Client: The target is a thioesterase domain-containing protein: MDIEAFFENMPFADLLDIEITTVDNGHAEGHIEMREELSWNEEQIMAHGGVTFTLADTVGGAALVSLVDQPVPTIDMRIDYLEAGTGDLRAEADVVRHGGDVGVVNVEVYAEDDAQVADARGVYKTG

The starting minibinder is: GRDYTIYDIDFAAFGLSPDDVIYAARYLDGDDVVFTITVLNSDGDLYKVLAFIDEDGDVEVLVRQIR

Co-folded model of the target and the binder:
Amino acid sequence: MDIEAFFENMPFADLLDIEITTVDNGHAEGHIEMREELSWNEEQIMAHGGVTFTLADTVGGAALVSLVDQPVPTIDMRIDYLEAGTGDLRAEADVVRHGGDVGVVNVEVYAEDDAQVADARGVYKTG
Amino acid sequence: GRDYTIYDIDFAAFGLSPDDVIYAARYLDGDDVVFTITVLNSDGDLYKVLAFIDEDGDVEVLVRQIR
């Protein structure tokens, strides 16, 4: 499967212009070039929490697909919003469990100013 | 069968208390049990705890302070 293309061409990922920058053996990285429409703040470009969540879910899914080589639906994801940050977002995801029925992925999301804006744990259906 | 709860996790080994758990979710993975847990202690420290318990009762715990 072409994992980058699969995730980037989902209509909602395309709407947000999500780029999958790395996919390798249970690790994935992604990026969103921020723009005014994705910001909650009118004076500074600061990602809306929903944008941050979408990036985390997408990149977390990509990390797990790199191991199972098929789409994996999200069961749930908990996100903890930590710091405010400005500018573009990047996410780094690492699979911590690749089970027969359940996979677990850690995701860290950073702003362009290197603030960690969120930490997430995704649980996906693998079986 | 798989009747494990968060009280089967040795939080004290990591300097944590189950009384400080603010969120927990439990998943079945074949014969194993998976927990995803958030701990917020009285000092305001936030921890992510992942626990995997196999069919023999062996527990793997991953703990990370995130704030």

Consultant: Every structure here, and every gain, loss or lack of change, is computed rather than measured.

Client: The first candidate swaps binder residues Thr36→Glu and Leu50→Trp. The originals touch target Arg121 and Val96, respectively. Which way does binding move?

Consultant: Predicted binding deteriorates sharply. No reliable bound arrangement emerges, so contacts cannot explain why. The start remains the running best.

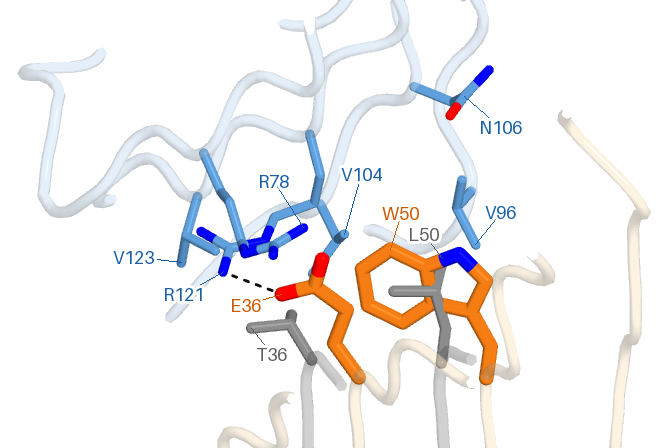
Leu50→Trp and Thr36→Glu near target Val96 and Arg121, with old side chains gray, new ones orange and target residues blue. Dashes in these pictures mark polar contacts in a single prediction; a bond that most other predictions lack is treated as absent in the text.

Client: How does Leu50→Trp with Lys48→Ala alter recognition? Lys48 salt-bridges target Asp119, hydrogen-bonds to Asn106 and the Ala120 backbone, and touches Arg121.

Consultant: Predicted recognition improves, making this the running best. Ala48 still touches target Arg121, while Trp50 spans Val96, Asn106 and Arg121. Removing lysine may make room for the large ring beside it on the strand.

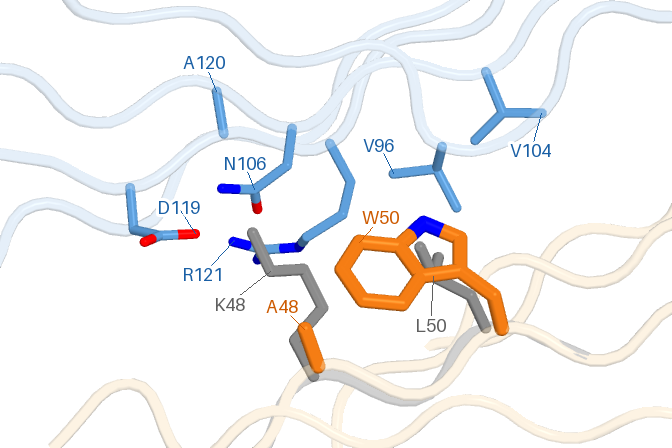
Leu50→Trp and Lys48→Ala near target Val96, Asn106, Asp119 and Arg121.

Client: With Tyr27→Met and Asp29→Asn, would binding remain the same? Tyr27 touches target Ile75 and Val123 and hydrogen-bonds to Asp76. Asp29 pairs with target Arg97 and hydrogen-bonds to the backbone from Gly100 to Val102.

Consultant: No, it is predicted to decrease greatly, leaving no dependable placement. Asparagine may hold that backbone less well than a carboxylate, or the aromatic ring may be missed.

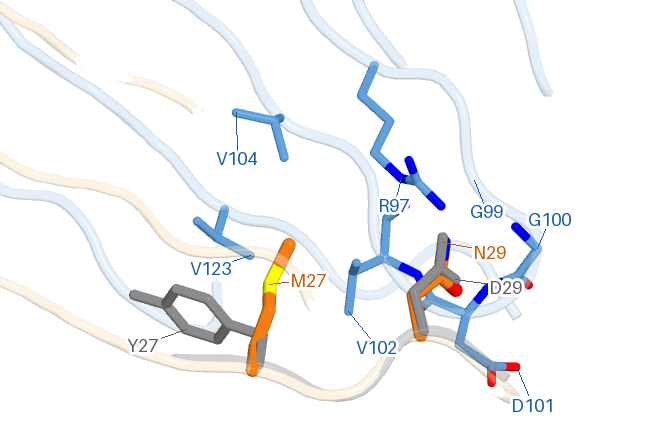
Asp29→Asn and Tyr27→Met, overlaid on the earlier pose, near target Arg97, Gly100 and Val123.

Client: Are Val34→Pro and Arg64→Tyr expected to enhance or reduce affinity? Val34 touches target Arg97; Arg64 salt-bridges target Glu108 and Asp119 and hydrogen-bonds to Asn106.

Consultant: They are expected to reduce it greatly, and the complex becomes uncertain. Proline may disrupt the binder's strand, while tyrosine cannot form those salt bridges.

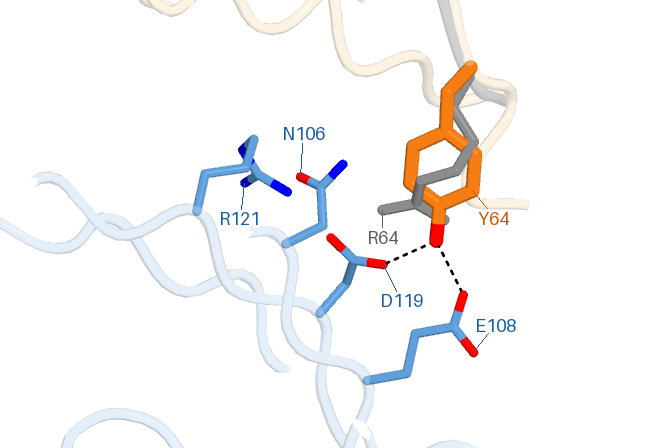
Arg64→Tyr near target Glu108 and Asp119.

Client: Characterise Tyr23→Gln, Leu46→Lys and Phe52→Tyr. On the target, Tyr23 contacts Asp76 and Arg78, Leu46 meets Asp80, and Phe52 lies against Val96 and Arg97.

Consultant: Impaired binding is predicted. Lys46 gains a salt bridge to target Asp80, but Gln23 loses the Asp76 hydrogen bond and Tyr52 leaves Val96. Those losses may outweigh the gain.

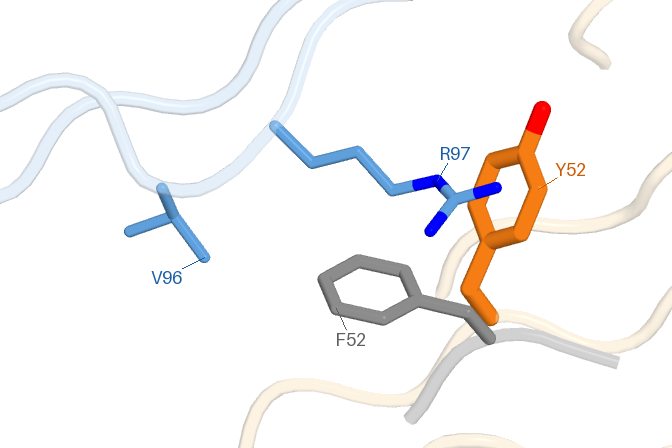
Phe52→Tyr near target Val96 and Arg97.

Client: Which way does binding move with Leu28→Glu and Arg64→Gln? Leu28 only grazes target Asp101 and Val102; Arg64 pairs with target Glu108 and Asp119.

Consultant: Predicted binding hardly moves, and neither swap is kept. Gln64 hydrogen-bonds to target Glu108. Relieving repulsion from nearby target Arg121 may offset the lost salt bridges.

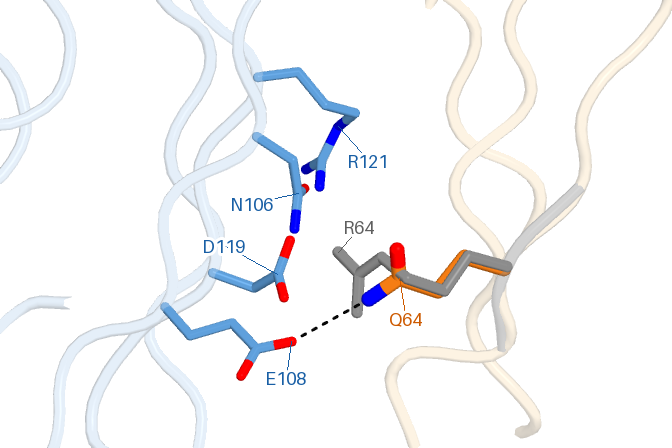
Arg64→Gln near target Glu108 and Arg121.

Client: How do Tyr23→His, Thr38→Ser and Arg64→Trp alter recognition? Tyr23 and Thr38 both touch target Arg78, and Arg64 has its acidic partners.

Consultant: Modelled recognition worsens. Ser38 hydrogen-bonds to target Arg78, and Trp64 rests against Asn106 and Arg121. That apparently cannot repay losing position 23's bond to target Asp76 and the salt bridges to Arg97, Glu108 and Asp119.

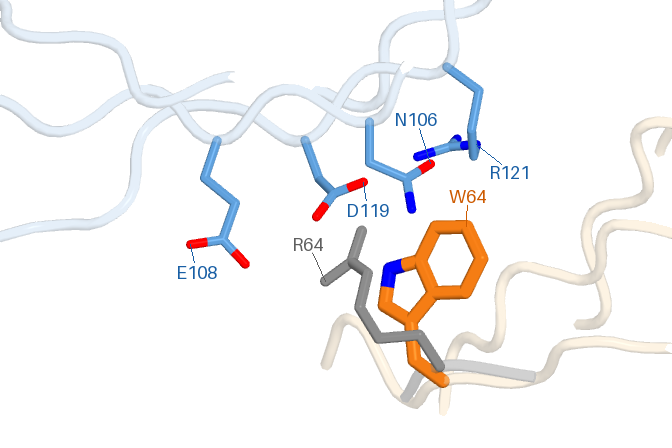
Arg64→Trp near target Asn106 and Arg121.

Client: With only Ile22→Trp and Arg64→Leu, would binding remain the same? Ile22 skims target Arg78; Arg64 engages target Asn106, Glu108 and Asp119.

Consultant: Yes, predicted binding stays about level, and the running best stands. Both new side chains make only marginal contact, suggesting that Arg64's bonds are dispensable here.

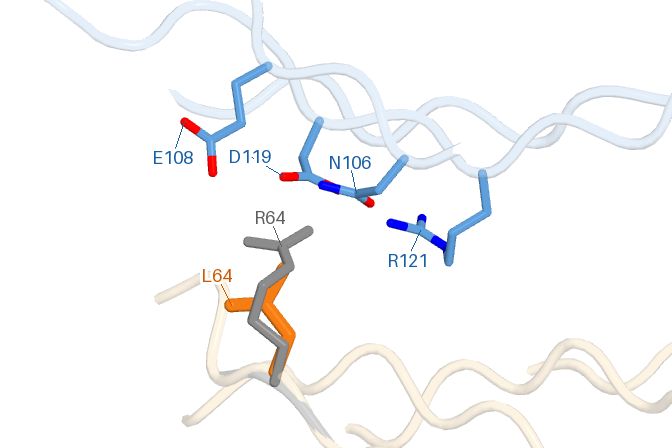
Arg64→Leu near target Asn106 and Asp119.

Client: Should Tyr27→Glu, Thr38→Glu and Phe52→Leu enhance or reduce affinity? On the target, Tyr27 meets Ile75, Asp76 and Val123, Thr38 meets Arg78, and Phe52 covers Val96 and Arg97.

Consultant: A large reduction is expected. Glu38 salt-bridges target Arg78 and Arg121, but Glu27 scarcely reaches the target and Leu52 loses Val96. New charge pairs seem a poor replacement for aromatic packing.

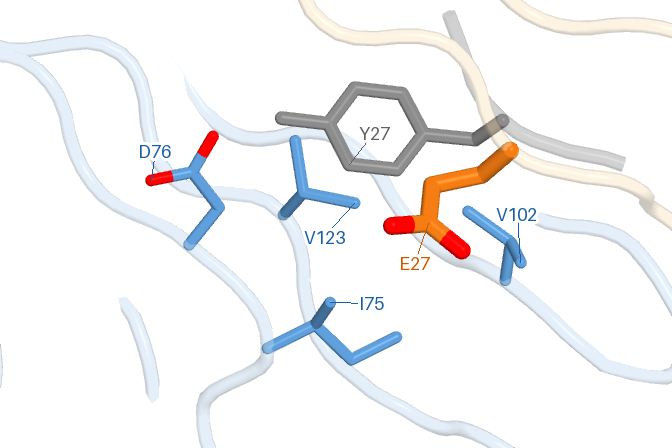
Tyr27→Glu near target Ile75, Asp76 and Val123.

Client: Characterise Phe52→Leu with Leu62→Phe. Phe52 sits against target Val96 and Arg97, while Leu62 just brushes Val96.

Consultant: Severely impaired binding is predicted. Leu52 only grazes target Arg97, Phe62 finds no lasting partner, and binder Asp32 and Val34 lose Arg97. Phe52's ring may support this whole patch.

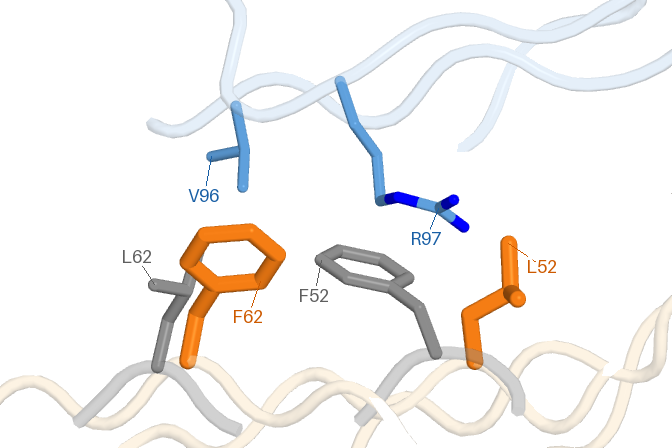
Phe52→Leu and Leu62→Phe near target Val96 and Arg97.

Client: Which direction does binding take with Tyr23→Glu, Tyr27→Arg and Arg64→Leu? Both tyrosines hydrogen-bond to target Asp76, and Arg64 pairs with Glu108 and Asp119.

Consultant: Computed binding deteriorates greatly, with no trustworthy complex. Since Leu64 is tolerated in an earlier candidate, replacing the tyrosines with charged residues is the likelier cause.

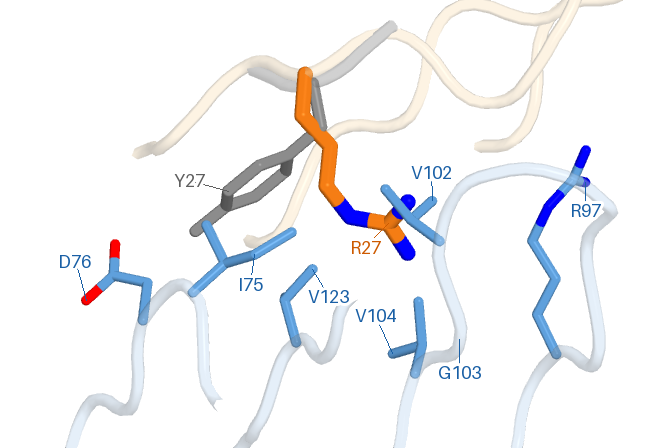
Tyr27→Arg, overlaid on the earlier pose, near target Ile75, Asp76 and Val123.

Client: How do Tyr27→Phe and Asp29→Asn alter recognition? Tyr27 bonds to target Asp76, and Asp29 holds the target loop around Gly100.

Consultant: Predicted recognition worsens sharply, and the binder cannot be placed reliably. Asn29 now accompanies a collapse with or without a ring at 27, casting suspicion on the loss of aspartate.

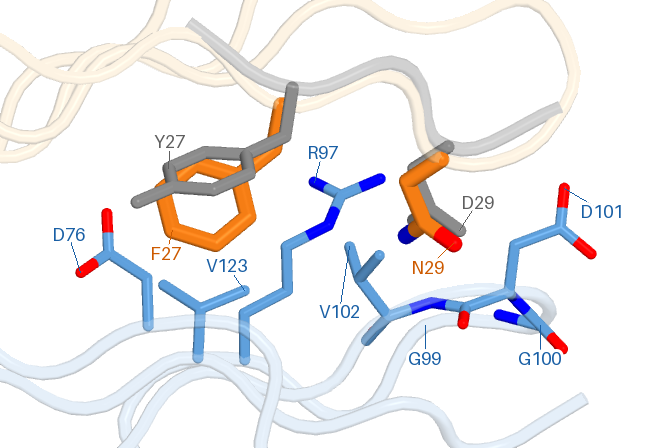
Asp29→Asn and Tyr27→Phe, overlaid on the earlier pose, near target Asp76 and Gly100.

Client: Would binding remain the same with Tyr27→Phe, Thr36→Glu and Ser42→Asp? On the target, Tyr27 contacts Ile75, Asp76 and Val123, and Thr36 now only skims Val104 and Val123. Ser42, in a binder loop, has no stable partner.

Consultant: No, it is predicted to increase, and this becomes the running best. Phe27 keeps the packing without the hydrogen bond. Glu36 salt-bridges target Arg121 and touches Arg78, despite nearby Asp76, while Asp42 stays unengaged. Binder Trp50 gains target Val104, Val123 and a hydrogen bond to Asn106. The new charge pair and better-seated ring plausibly help, though no swap is isolated. Glu36 also appears in the first candidate, alongside Lys48, so context seems to matter.

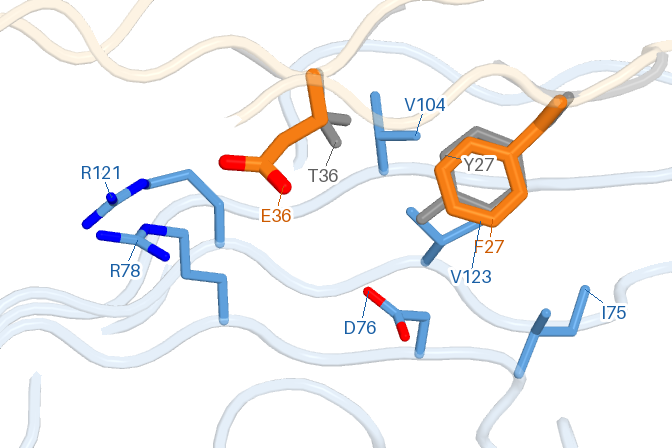
Tyr27→Phe and Thr36→Glu near target Asp76, Arg78, Arg121 and Val123.

Client: Are Ile22→Glu, Leu46→Ala and Arg67→Ala expected to enhance or reduce affinity? Leu46 touches target Asp80; Ile22 and Arg67 merely brush target Arg78 and Leu82, respectively.

Consultant: They are expected to reduce it. Glu22 and Ala46 make no steady contact, and binder Tyr23 loses its bond to target Asp76. Shortening Leu46 may loosen this edge.

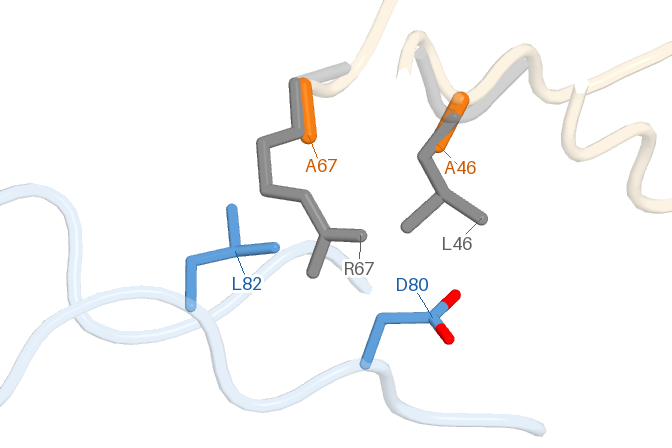
Leu46→Ala and Arg67→Ala near target Asp80 and Leu82.

Client: Characterise Trp50→Leu with Leu62→Lys. Trp50 contacts target Val96, Val104, Asn106, Arg121 and Val123; Leu62 grazes Val96.

Consultant: Greatly impaired binding is predicted. Lys62 touches target Val96, but Leu50 retains only Val96 and Val104. Leucine probably misses tryptophan's reach and hydrogen bond, and lysine may suit the valine poorly.

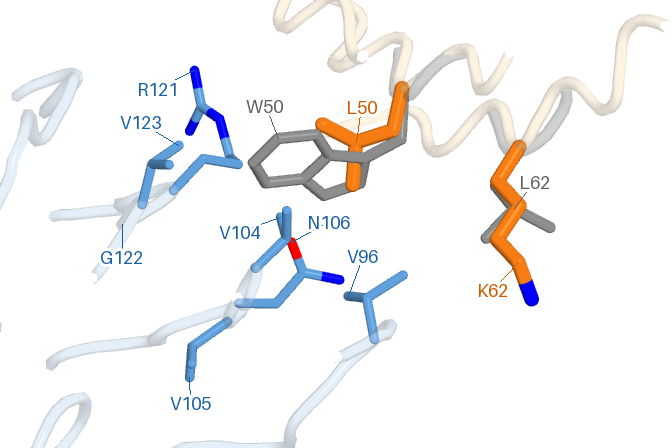
Trp50→Leu and Leu62→Lys near target Val96, Val104 and Asn106.

Client: Which way does binding go with Asp29→Tyr, Leu46→Tyr and Ile66→Trp? Asp29 holds the target's Gly100 loop, Leu46 touches target Asp80, and Ile66 meets Asp80 and Asp119.

Consultant: Predicted binding deteriorates steeply, leaving no credible arrangement. Losing aspartate's backbone bonds is a plausible cause, though the added bulk could also clash.

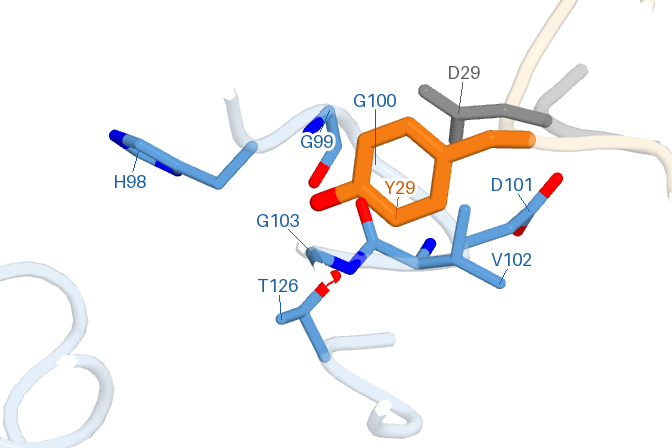
Asp29→Tyr, overlaid on the earlier pose, near target Gly100, Asp101 and Val102.

Client: How do Glu36→Asp, Leu46→Ile and Trp50→Leu alter recognition? On the target, Glu36 contacts Arg78 and Arg121, Leu46 touches Asp80, and Trp50 covers the valines and bonds to Asn106.

Consultant: Modelled recognition worsens. Asp36 keeps the salt bridge to target Arg121 but loses Arg78, Ile46 disengages, and Leu50 touches only Val104 and Arg121. Reduced reach is the likely cost.

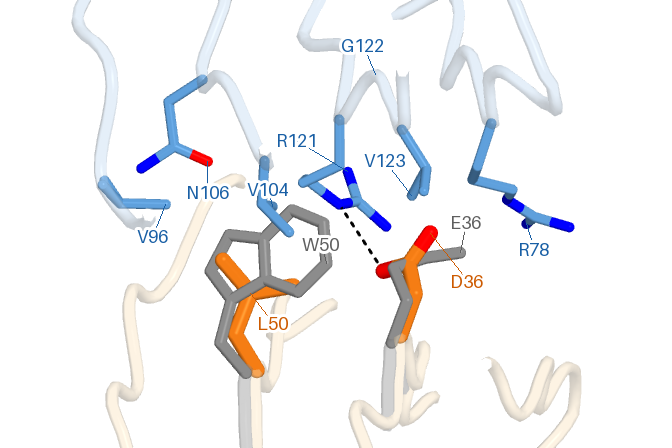
Trp50→Leu and Glu36→Asp near target Arg78, Val104 and Arg121.

Client: Would binding remain the same with Glu36→Leu, Leu46→Ile and Arg64→Tyr? Glu36 and Arg64 salt-bridge target Arg121 and Asp119, respectively, and Leu46 touches Asp80.

Consultant: No, a large decrease is predicted. Tyr64 hydrogen-bonds to target Asn106 and Asp119, Ile46 again disengages, and Leu36 touches Arg121 without pairing charges. The missing acid may matter, but any of these swaps could contribute.

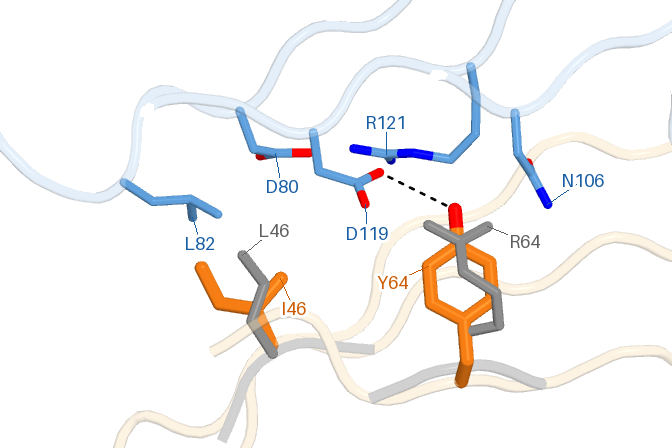
Arg64→Tyr and Leu46→Ile near target Asp80, Asn106 and Asp119.

Client: Should Leu28→Tyr and Trp50→Phe enhance or reduce affinity? Leu28 skims target Asp101 and Val102; Trp50 spans the target's valines, Arg121 and Asn106.

Consultant: A reduction is expected. Tyr28 stays peripheral. Phe50 keeps target Val96, Val104 and Arg121 but loses Val123 and the Asn106 bond, suggesting that tryptophan offers more than aromatic character.

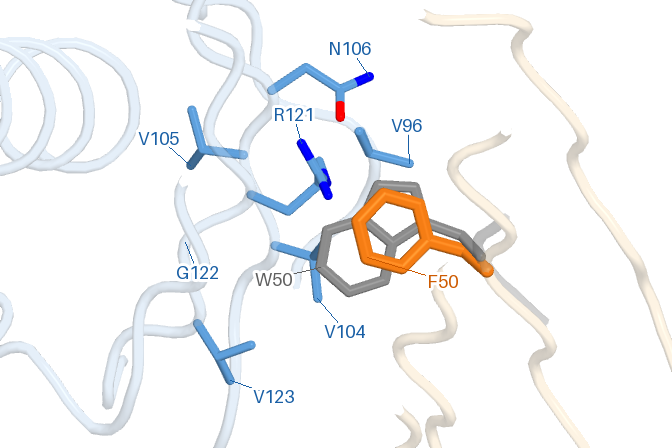
Trp50→Phe near target Val96, Asn106 and Val123.

Client: Which design is best overall?

Consultant: The one carrying Tyr27→Phe, Thr36→Glu, Ser42→Asp, Lys48→Ala and Leu50→Trp. It is predicted to bind far better than the start, with a confidently modelled interface: GRDYTIYDIDFAAFGLSPDDVIYAARFLDGDDVVFEITVLNDDGDLYAVWAFIDEDGDVEVLVRQIR

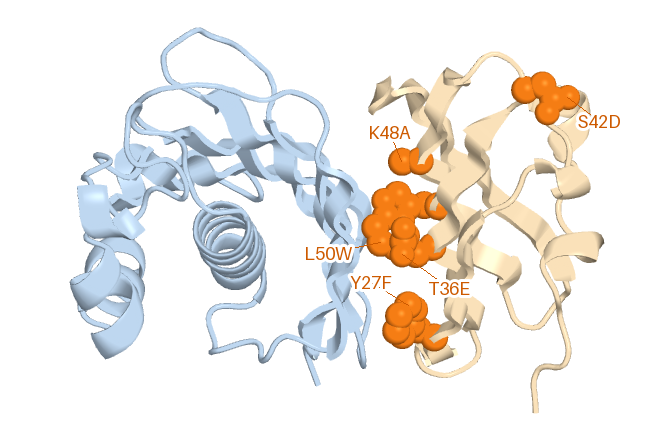
The final complex, with the target pale blue, the binder pale orange and side chains that differ from the start as orange spheres.

Client: What does this target want from a binder?

Consultant: The predictions favor binder strands that lay aromatic rings on the target's nonpolar patches and acids beside its arginines. Tryptophan at 50, with a small neighbour at 48, covers target Val96, Val104 and Val123 while bonding to Asn106. Phenylalanine at 52 suits target Val96 and Arg97, and a ring at 27 suits Ile75 and Val123 without needing a hydroxyl.

They also favor aspartate at 29 for the target backbone around Gly100, glutamate at 36 for Arg78 and Arg121, tyrosine at 23 for Asp76, and leucine at 46 beside Asp80. Binder position 64 tolerates glutamine or leucine in the setting tried.

Because the swaps come in groups, these preferences are inferences. They argue against replacing Asp29 or Phe52, shrinking Trp50, putting a charge at 27 or introducing proline into a strand, and against trading aromatic packing for extra salt bridges.